What shapes a nanobody interface with a tRNA methyltransferase

The target is a bacterial tRNA (guanosine(18)-2'-O)-methyltransferase.

Target sequence: MQQWEKLLNEKKLSIEEQQRLWDFLSHYITPRRKTLFQEKIAHRTYHITVVVEDIYQERNASAVVRSAECFGVQSVHIIENHNEYKIAKGIAKGADKWVDLHIYDQKEQNNTEVCLQSLKAQGYRLVATTPHQDDCYIHELDLRYPTAFIMGGEKDGLTPTAMEMADAYVKIPIYGFTESFNLSVATAIILYESTRRLHQSDIKWQLSEELRLRKLIEWTLKSVSDANKLLARFFEEQASNAN

Starting nanobody, numbered sequentially along the chain: QVQLQESGGGLVQAGGSLRLSCAASGSLFNVVQMGWYRQAPGKEREFVAGIVGFKRAKYADSVKGRFTISRDNAKNTVYLQMNSLKPEDTAVYYCAVELVEEPGLRGLTGSSEIYWGQGTQVTVSS

Backbone model:
């Protein structure tokens, strides 16, 4: 976590304070960049999220993060229980610039349980993706619930913990002899179909003003060369004006 | 935004059974948990049973094995089946629903809202 990120979390800014911070920071990016951020933020959502359990290959995890970013799915959760390849380290190579990347890699705990309990505490319906267990097709899933899709690793599939904690099961229709897709392909299909349906619906999937401002601030701080210094200067100026 | 209506309370002899119902109206899509609390005269309100999300039940130690919580998602209703009732189960029973406004927002604010019903009296005579 970056130093400026910790400071933002500690300050717990009001919407009005966030607006002032955004106005201040936007002077340090071009008007073109500011317009682009405002265009992209309009398509971001927390209504859909994705969880990837125990991936053995960095490129698959990076592809999941990239697909989420492309579809406007703002958060991604990576679970590492027994992965010898330390996938989280590889993902940090910039794939996470525009998304919230959450890593669950603590030793001596069930990271699947920790992740999924946190998502339930955020109000997510947990939906396991499995071609062999059929509650419904992805095109039939009720998306009125905020939904976390749980994607299993290619080698071992979903753990018993993930299957036990899932609220529902979804599959992609398959008509071939092959019974599954590559993980990154399955993820792209799930995210495409679900976001396509959200965009055509009356469901409130767009970010609230508070979250929109927070993400615009974060994206701007990631785009400037001296984010920590600029943030510190803003707070110093706010304190001086309050006197 | 969420209205909760309890029913099923009443007077019953020790060893008897009651089934409480809590029907919720309004939008229940951002639910963290639903459940039951109780408050006996002169005591603090205490947790009885809850469903986290859609199916994971939790129980207070004092009611495990005697009470069963269930949820009917189609009716937005949660039930508490109370068997082998004891006089110490006498209390007002409250339905509670914990909601979050927006999934990402709880990560920033750490807050949720709990909605309570008006309560239903359960009295167990010895």
């Amino acid at each position: 976590m970056q130093q400026w990120e910790k400071l933002l979390n500690e300050k717990k800014l009001s919407i009005e304070e966030q607006q002032r911070l955004w106005d201040f920071l936007s002077h340090y990016i071009t008007p073109r960049r500011k317009t682009l951020f405002q265009e992209k933020i309009a398509h971001r959502t927390y209504h859909i999220t994705v969880v990837v359990e125990d991936i053995y290959q960095e490129r698959n995890a990076s592809a999941v993060v990239r697909s989420a970013e492309c579809f406007g799915v703002q958060s991604v959760h990576i679970i590492e229980n027994h992965n010898e390849y330390k996938i989280a380290k590889g993902i940090a190579k910039g794939a996470d610039k525009w998304v919230d990347l959450h890593i669950y890699d603590q030793k001596e705990q069930n990271n699947t349980e920790v992740c999924l309990q946190s998502l339930k505490a955020q109000g997510y319906r947990l939906v396991a993706t499995t071609p062999h267990q059929d509650d419904c097709y992805i095109h039939e899933l009720d998306l009125r619930y905020p939904t976390a899709f749980i994607m299993g690793g290619e080698k071992d599939g979903l753990t018993p913990t993930a299957m036990e904690m899932a609220d529902a099961y979804v599959k992609i229709p398959i008509y071939g002899f092959t019974e599954s897709f590559n993980l990154s392909v399955a993820t792209a299909i799930i995210l495409y179909e679900s976001t396509r349906r959200l965009h055509q619906s009356d469901i409130k999937w767009q970010l609230s003003e508070e979250l929109r401002l927070r993400k615009l601030i974060e994206w701007t701080l990631k785009s400037v060369s001296d984010a920590n210094k600029l943030l510190a200067r803003f707070f110093e100026e706010q304190a001086s004006n309050a006197n | 935004q969420v209205q909760l209506q309890e029913s099923g309370g009443g007077l019953v002899q020790a060893g008897g059974s009651l089934r409480l119902s809590c029907a919720a109206s309004g939008s229940l899509f951002n639910v963290v948990q639903m459940g039951w609390y109780r408050q006996a005269p002169g005591k603090e309100r205490e947790f009885v049973a809850g469903i986290v999300g859609f199916k994971r039940a939790k129980y207070a130690d004092s009611v495990k094995g005697r009470f069963t919580i269930s949820r009917d998602n189609a009716k937005n209703t949660v039930y508490l089946q109370m068997n082998s009732l004891k006089p110490e189960d006498t209390a007002v029973y409250y339905c509670a629903v914990e909601l979050v406004e927006e999934p990402g927002l709880r990560g920033l604010t750490g807050s949720s809202e709990i909605y309570w019903g008006q309560g239903t009296q359960v009295t167990v005579s010895s």

All structures and outcomes here are computed predictions, not laboratory measurements.

1. The binder's Lys55 in CDR2 hydrogen-bonds to the backbone of target Ala166, and Leu105 in CDR3 rests against target Glu210 and Leu211. If lysine 55 to isoleucine and leucine 105 to valine were the only changes, would predicted binding stay the same? No, it would fall sharply. No reliable arrangement emerges. Isoleucine's side chain cannot hydrogen-bond and valine has less reach, so either could be responsible.

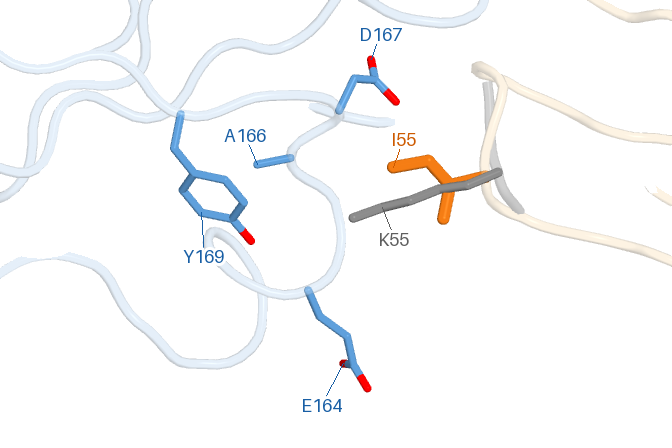
Lysine 55 to isoleucine, overlaid on the earlier pose near target Glu164, Ala166 and Asp167, with the old side chain gray, the new orange and the target blue. Dashes in these pictures mark polar contacts in a single prediction; the text counts only contacts that most of the models share.

2. The binder's Val32 in CDR1 lies against target Ala121, and Leu105 against target Glu210 and Leu211. Is the modelled complex favoured or disfavoured by valine 32 to serine with leucine 105 to tyrosine? Strongly disfavoured. The binder's placement becomes uncertain. Serine may give up a nonpolar contact, or tyrosine may be too bulky.

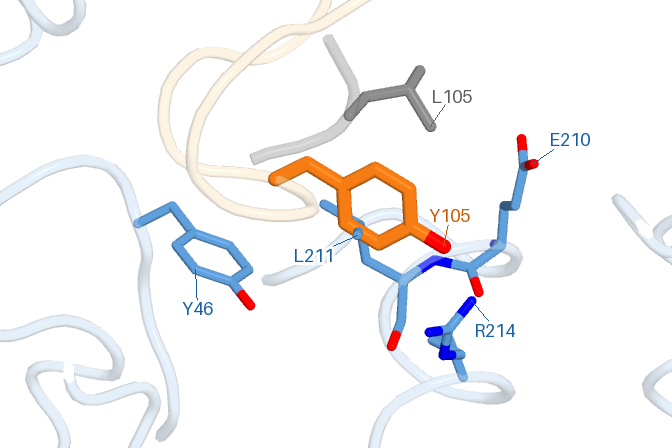
Leucine 105 to tyrosine, overlaid on the earlier pose near target Glu210, Leu211 and Arg214.

3. The binder's Phe29 in CDR1 presses on target Arg144 and Tyr145. In CDR3, Gly104 grazes target Tyr46, Gln122 and Leu211, and Thr109 grazes target Glu210. What do phenylalanine 29 to leucine, glycine 104 to leucine and threonine 109 to aspartate do to predicted binding? They weaken it greatly, leaving no dependable structure. The lost aromatic ring and the new acid near Glu210 are both plausible causes.

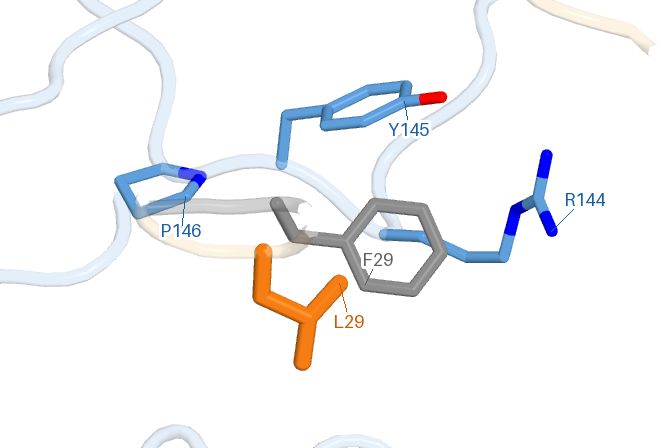
Phenylalanine 29 to leucine, beside target Arg144, Tyr145 and Pro146.

4. The binder's Gly107 in CDR3 makes no lasting target contact. Would predicted binding stay the same with glycine 107 to leucine alone? No, it would increase. Leu107 settles against target Gln122, probably burying surface that glycine leaves uncovered. This candidate becomes the best design so far.

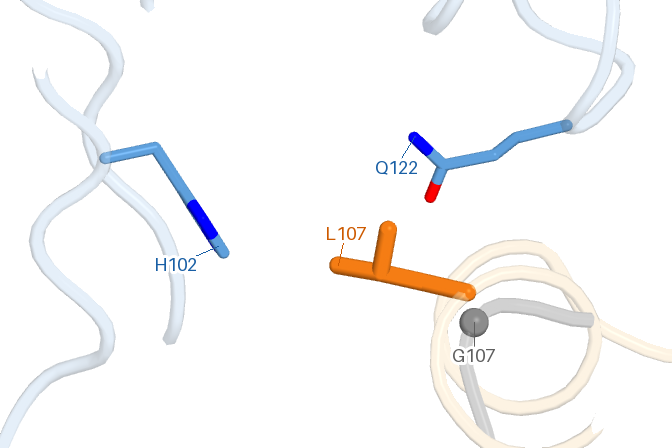
Glycine 107 to leucine, near target His102 and Gln122.

5. The binder's Asn30 in CDR1 meets target Pro146, while Pro103 in CDR3 sits against target Tyr124 and Pro146. Do asparagine 30 to proline and proline 103 to alanine favour the modelled complex? They heavily disfavour it, and no clear docking remains. Proline restricts the backbone, so adding one and removing another may reshape both loops.

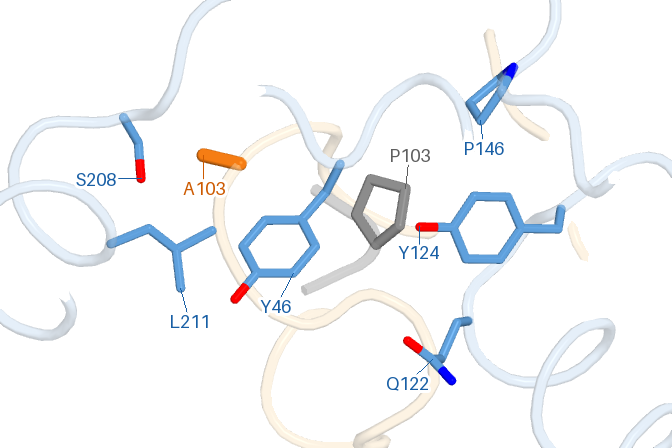
Proline 103 to alanine, overlaid on the earlier pose near target Tyr46, Tyr124 and Pro146.

6. The binder's Gly104 only brushes target Tyr46, Gln122 and Leu211. What does glycine 104 to histidine do to the complex's predicted strength? It weakens it greatly. The candidate cannot be placed with confidence, and the light original contacts do not explain why.

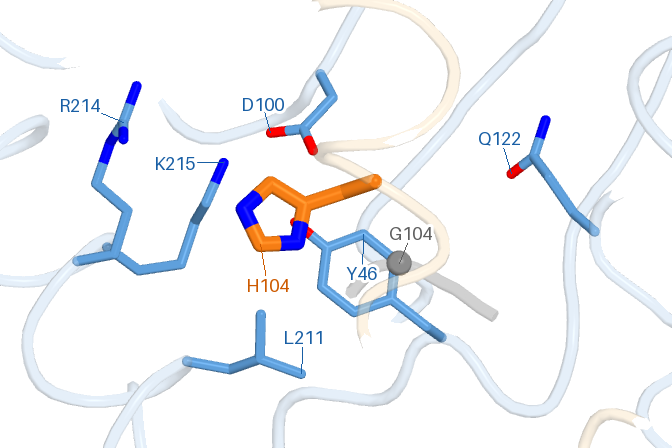
Glycine 104 to histidine, near target Tyr46, Gln122 and Leu211.

7. The binder's Val32 contacts target Ala121, Val52 in CDR2 skims target Lys120, and Gly104 lies near target Tyr46, Gln122 and Leu211. Would predicted binding be unchanged by valine 32 to lysine, valine 52 to glutamine and glycine 104 to methionine? No, it would drop steeply. The docking is unresolved. A long, charged lysine may suit Ala121 poorly, but no replacement can be singled out.

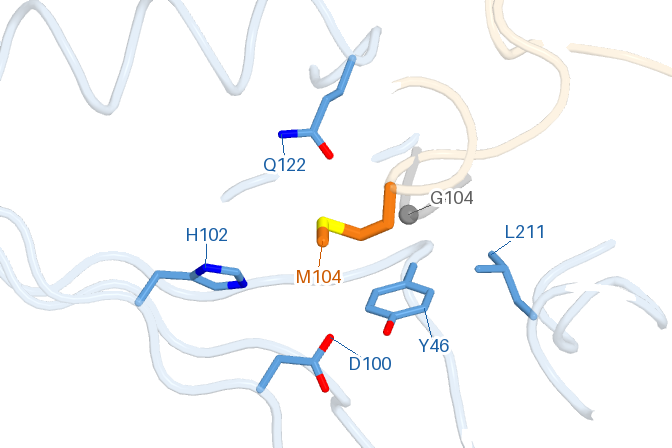
Glycine 104 to methionine, near target Tyr46, Gln122 and Leu211.

8. In the binder's CDR3, Glu102 hydrogen-bonds to target Ser208 at both backbone and side chain and touches target Leu211. Arg106 bonds to the backbone of target Ala121, and Thr109 skims target Glu210. Is the modelled complex favoured by glutamate 102 to aspartate, arginine 106 to asparagine and threonine 109 to aspartate? It is strongly disfavoured, with no trustworthy placement. Asp102 may be too short to reach Ser208, or Asp109 may repel Glu210.

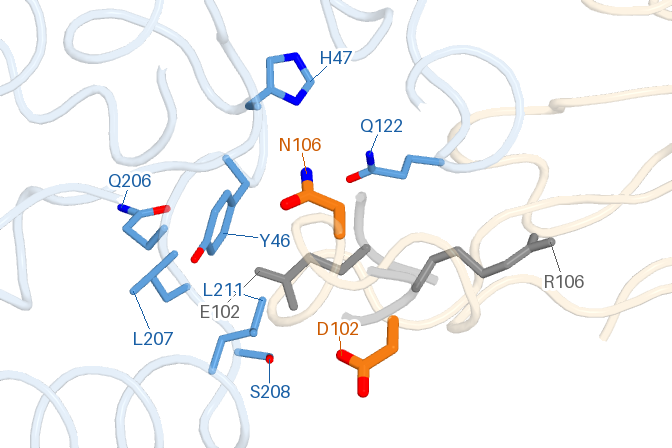
Glutamate 102 to aspartate and arginine 106 to asparagine, overlaid on the earlier pose near target Gln122, Ser208 and Leu211.

9. The binder's Leu28 in CDR1 just reaches target Tyr145. What does leucine 28 to isoleucine do to predicted binding? Nothing notable. Ile28 has no persistent target contact, suggesting that the original touch matters little. The replacement is not kept.

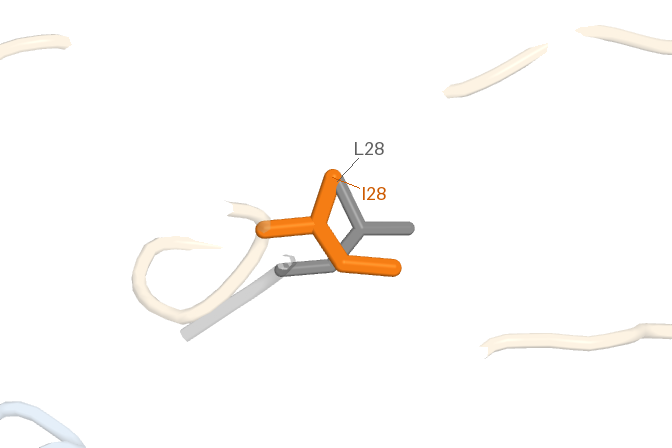
Leucine 28 to isoleucine, with no target residue close enough to draw.

10. The binder's Arg106 touches target Ala121 and bonds to its backbone, while Leu108 in CDR3 lies against target Leu211 and Arg214. If arginine 106 to isoleucine and leucine 108 to isoleucine were the only differences, would predicted binding hold steady? Yes, roughly. Ile108 keeps both contacts, and Ile106 rests on target Gln122, perhaps offsetting the lost hydrogen bond. Neither is carried forward from this candidate.

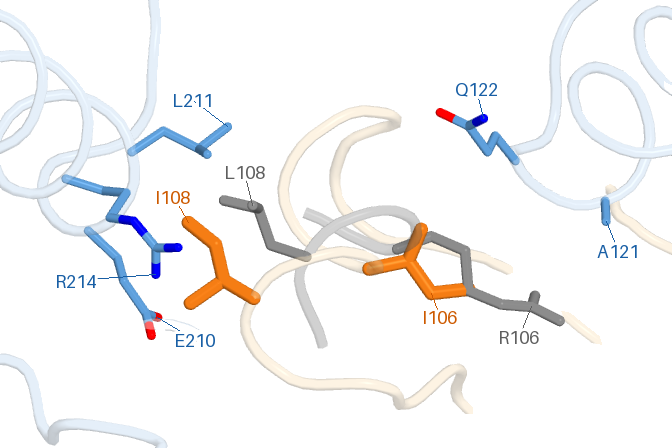
Arginine 106 and leucine 108 to isoleucine, near target Ala121, Gln122, Leu211 and Arg214.

11. The binder's Val52 grazes target Lys120, Val100 in CDR3 leans on target Gln122, and Gly104 brushes target Tyr46, Gln122 and Leu211. Do valine 52 to aspartate, valine 100 to tyrosine and glycine 104 to leucine favour the modelled complex? They strongly disfavour it. No convincing structure results, possibly because two larger side chains crowd the area around Gln122.

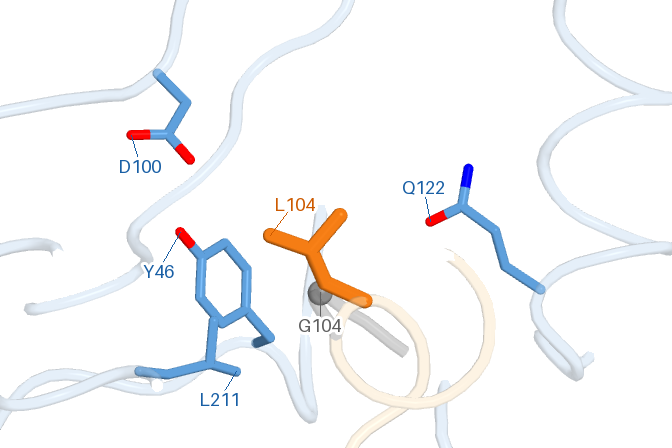
Glycine 104 to leucine, near target Tyr46, Gln122 and Leu211.

12. The binder's Gly104 skims target Tyr46, Gln122 and Leu211, Arg106 bonds to the backbone of target Ala121, and Leu107 covers target Gln122. What do glycine 104 to serine, arginine 106 to proline and leucine 107 to glycine do to predicted binding? They weaken it greatly, and the binder's position becomes unclear. The helpful leucine is gone, and proline may also distort the loop.

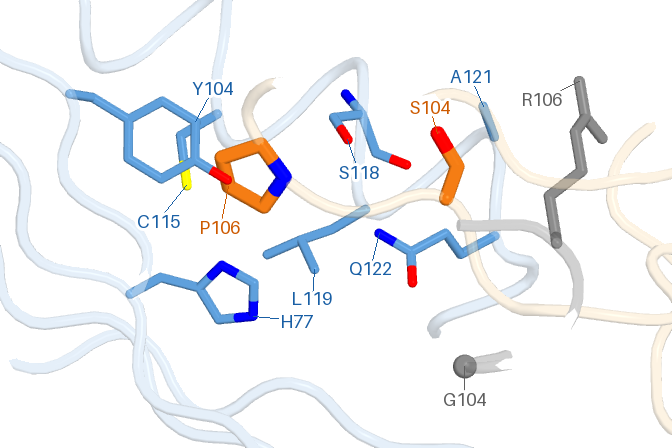
Arginine 106 to proline and glycine 104 to serine, overlaid on the earlier pose near target Ser118, Ala121 and Gln122.

13. The binder's Phe29 rests on target Arg144 and Tyr145, Val52 grazes target Lys120, and Gly104 brushes target Tyr46, Gln122 and Leu211. Would predicted binding stay the same after phenylalanine 29 to tyrosine, valine 52 to isoleucine and glycine 104 to histidine? No, it would increase, and all three join the best design so far. Tyr29 keeps the ring contacts and adds a hydrogen bond to Arg144, while Ile52 still only grazes Lys120. His104 bonds to Tyr46 and lies against it and Leu211. The new bonds may help, but this histidine alone fares badly in candidate 6, so its effect seems to depend on the accompanying replacements. The contacts do not show how.

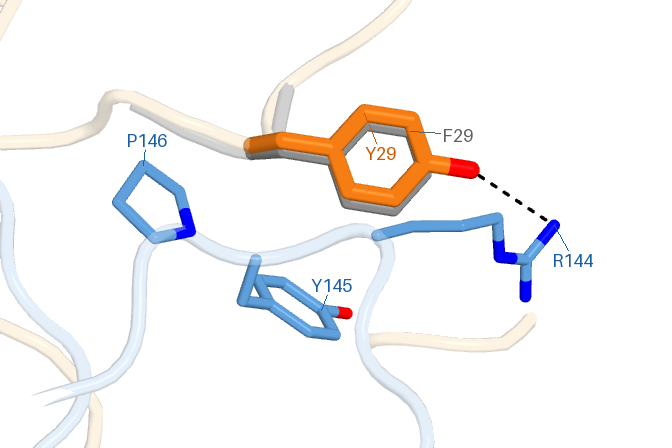
Phenylalanine 29 to tyrosine, beside target Arg144, Tyr145 and Pro146.

14. The binder's Arg56 in CDR2 lightly touches target Met165, while Arg106 bonds to the backbone of target Ala121 and rests on target Gln122. Is the modelled complex favoured or disfavoured by arginine 56 to threonine with arginine 106 to isoleucine? Favoured, and both are kept. Thr56 hydrogen-bonds to target Lys120, Ile106 retains the Gln122 contact, and binder Lys55 gains a bond to the backbone of target Glu164. Removing a positive charge near Lys120 may help, although neither replacement is tested alone.

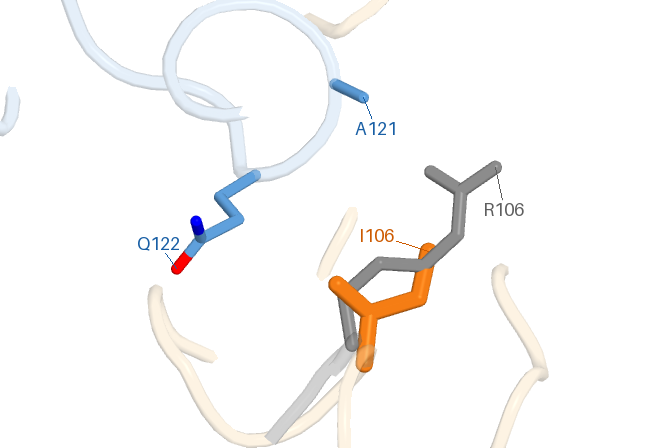
Arginine 106 to isoleucine, beside target Ala121 and Gln122.

Candidate 14 is the best overall, with a confidently modelled interface and far stronger predicted binding than the start. It carries Tyr29, Ile52, Thr56, His104, Ile106 and Leu107.

Final sequence: QVQLQESGGGLVQAGGSLRLSCAASGSLYNVVQMGWYRQAPGKEREFVAGIIGFKTAKYADSVKGRFTISRDNAKNTVYLQMNSLKPEDTAVYYCAVELVEEPHLILLTGSSEIYWGQGTQVTVSS

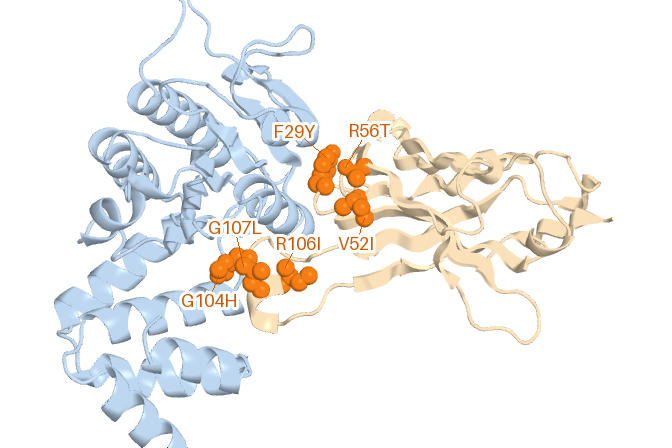
The whole final complex, with the target pale blue, the binder pale orange and side chains that differ from the start as orange spheres.

The predictions favour a binder whose CDR3 combines polar anchors with nonpolar packing. Glu102 bonds to target Ser208, and Pro103 fits against target Tyr46, Tyr124 and Pro146. Aliphatic side chains at binder positions 105 to 108 cover target Gln122, Glu210, Leu211 and Arg214, and only Leu107 shows a predicted benefit in isolation. His104 bonds to target Tyr46 but is favoured only alongside Tyr29 and Ile52.

In CDR1, the favoured design has an aromatic ring with a hydroxyl at 29 for target Arg144 and Tyr145, Asn30 against target Pro146, and a small nonpolar residue at 32 for target Ala121. In CDR2, Phe54 lies on target Arg125, Tyr145 and Asp167, Lys55 reaches the target backbone at Glu164 and Ala166, and a short polar residue at 56 bonds to target Lys120.

The predictions argue against changing binder Gly104 by itself to histidine. More tentatively, since these replacements come in groups, they discourage shortening Glu102, adding or removing loop prolines, placing an acid at 109, making position 32 polar, and giving up the ring at 29, Lys55 or Leu105.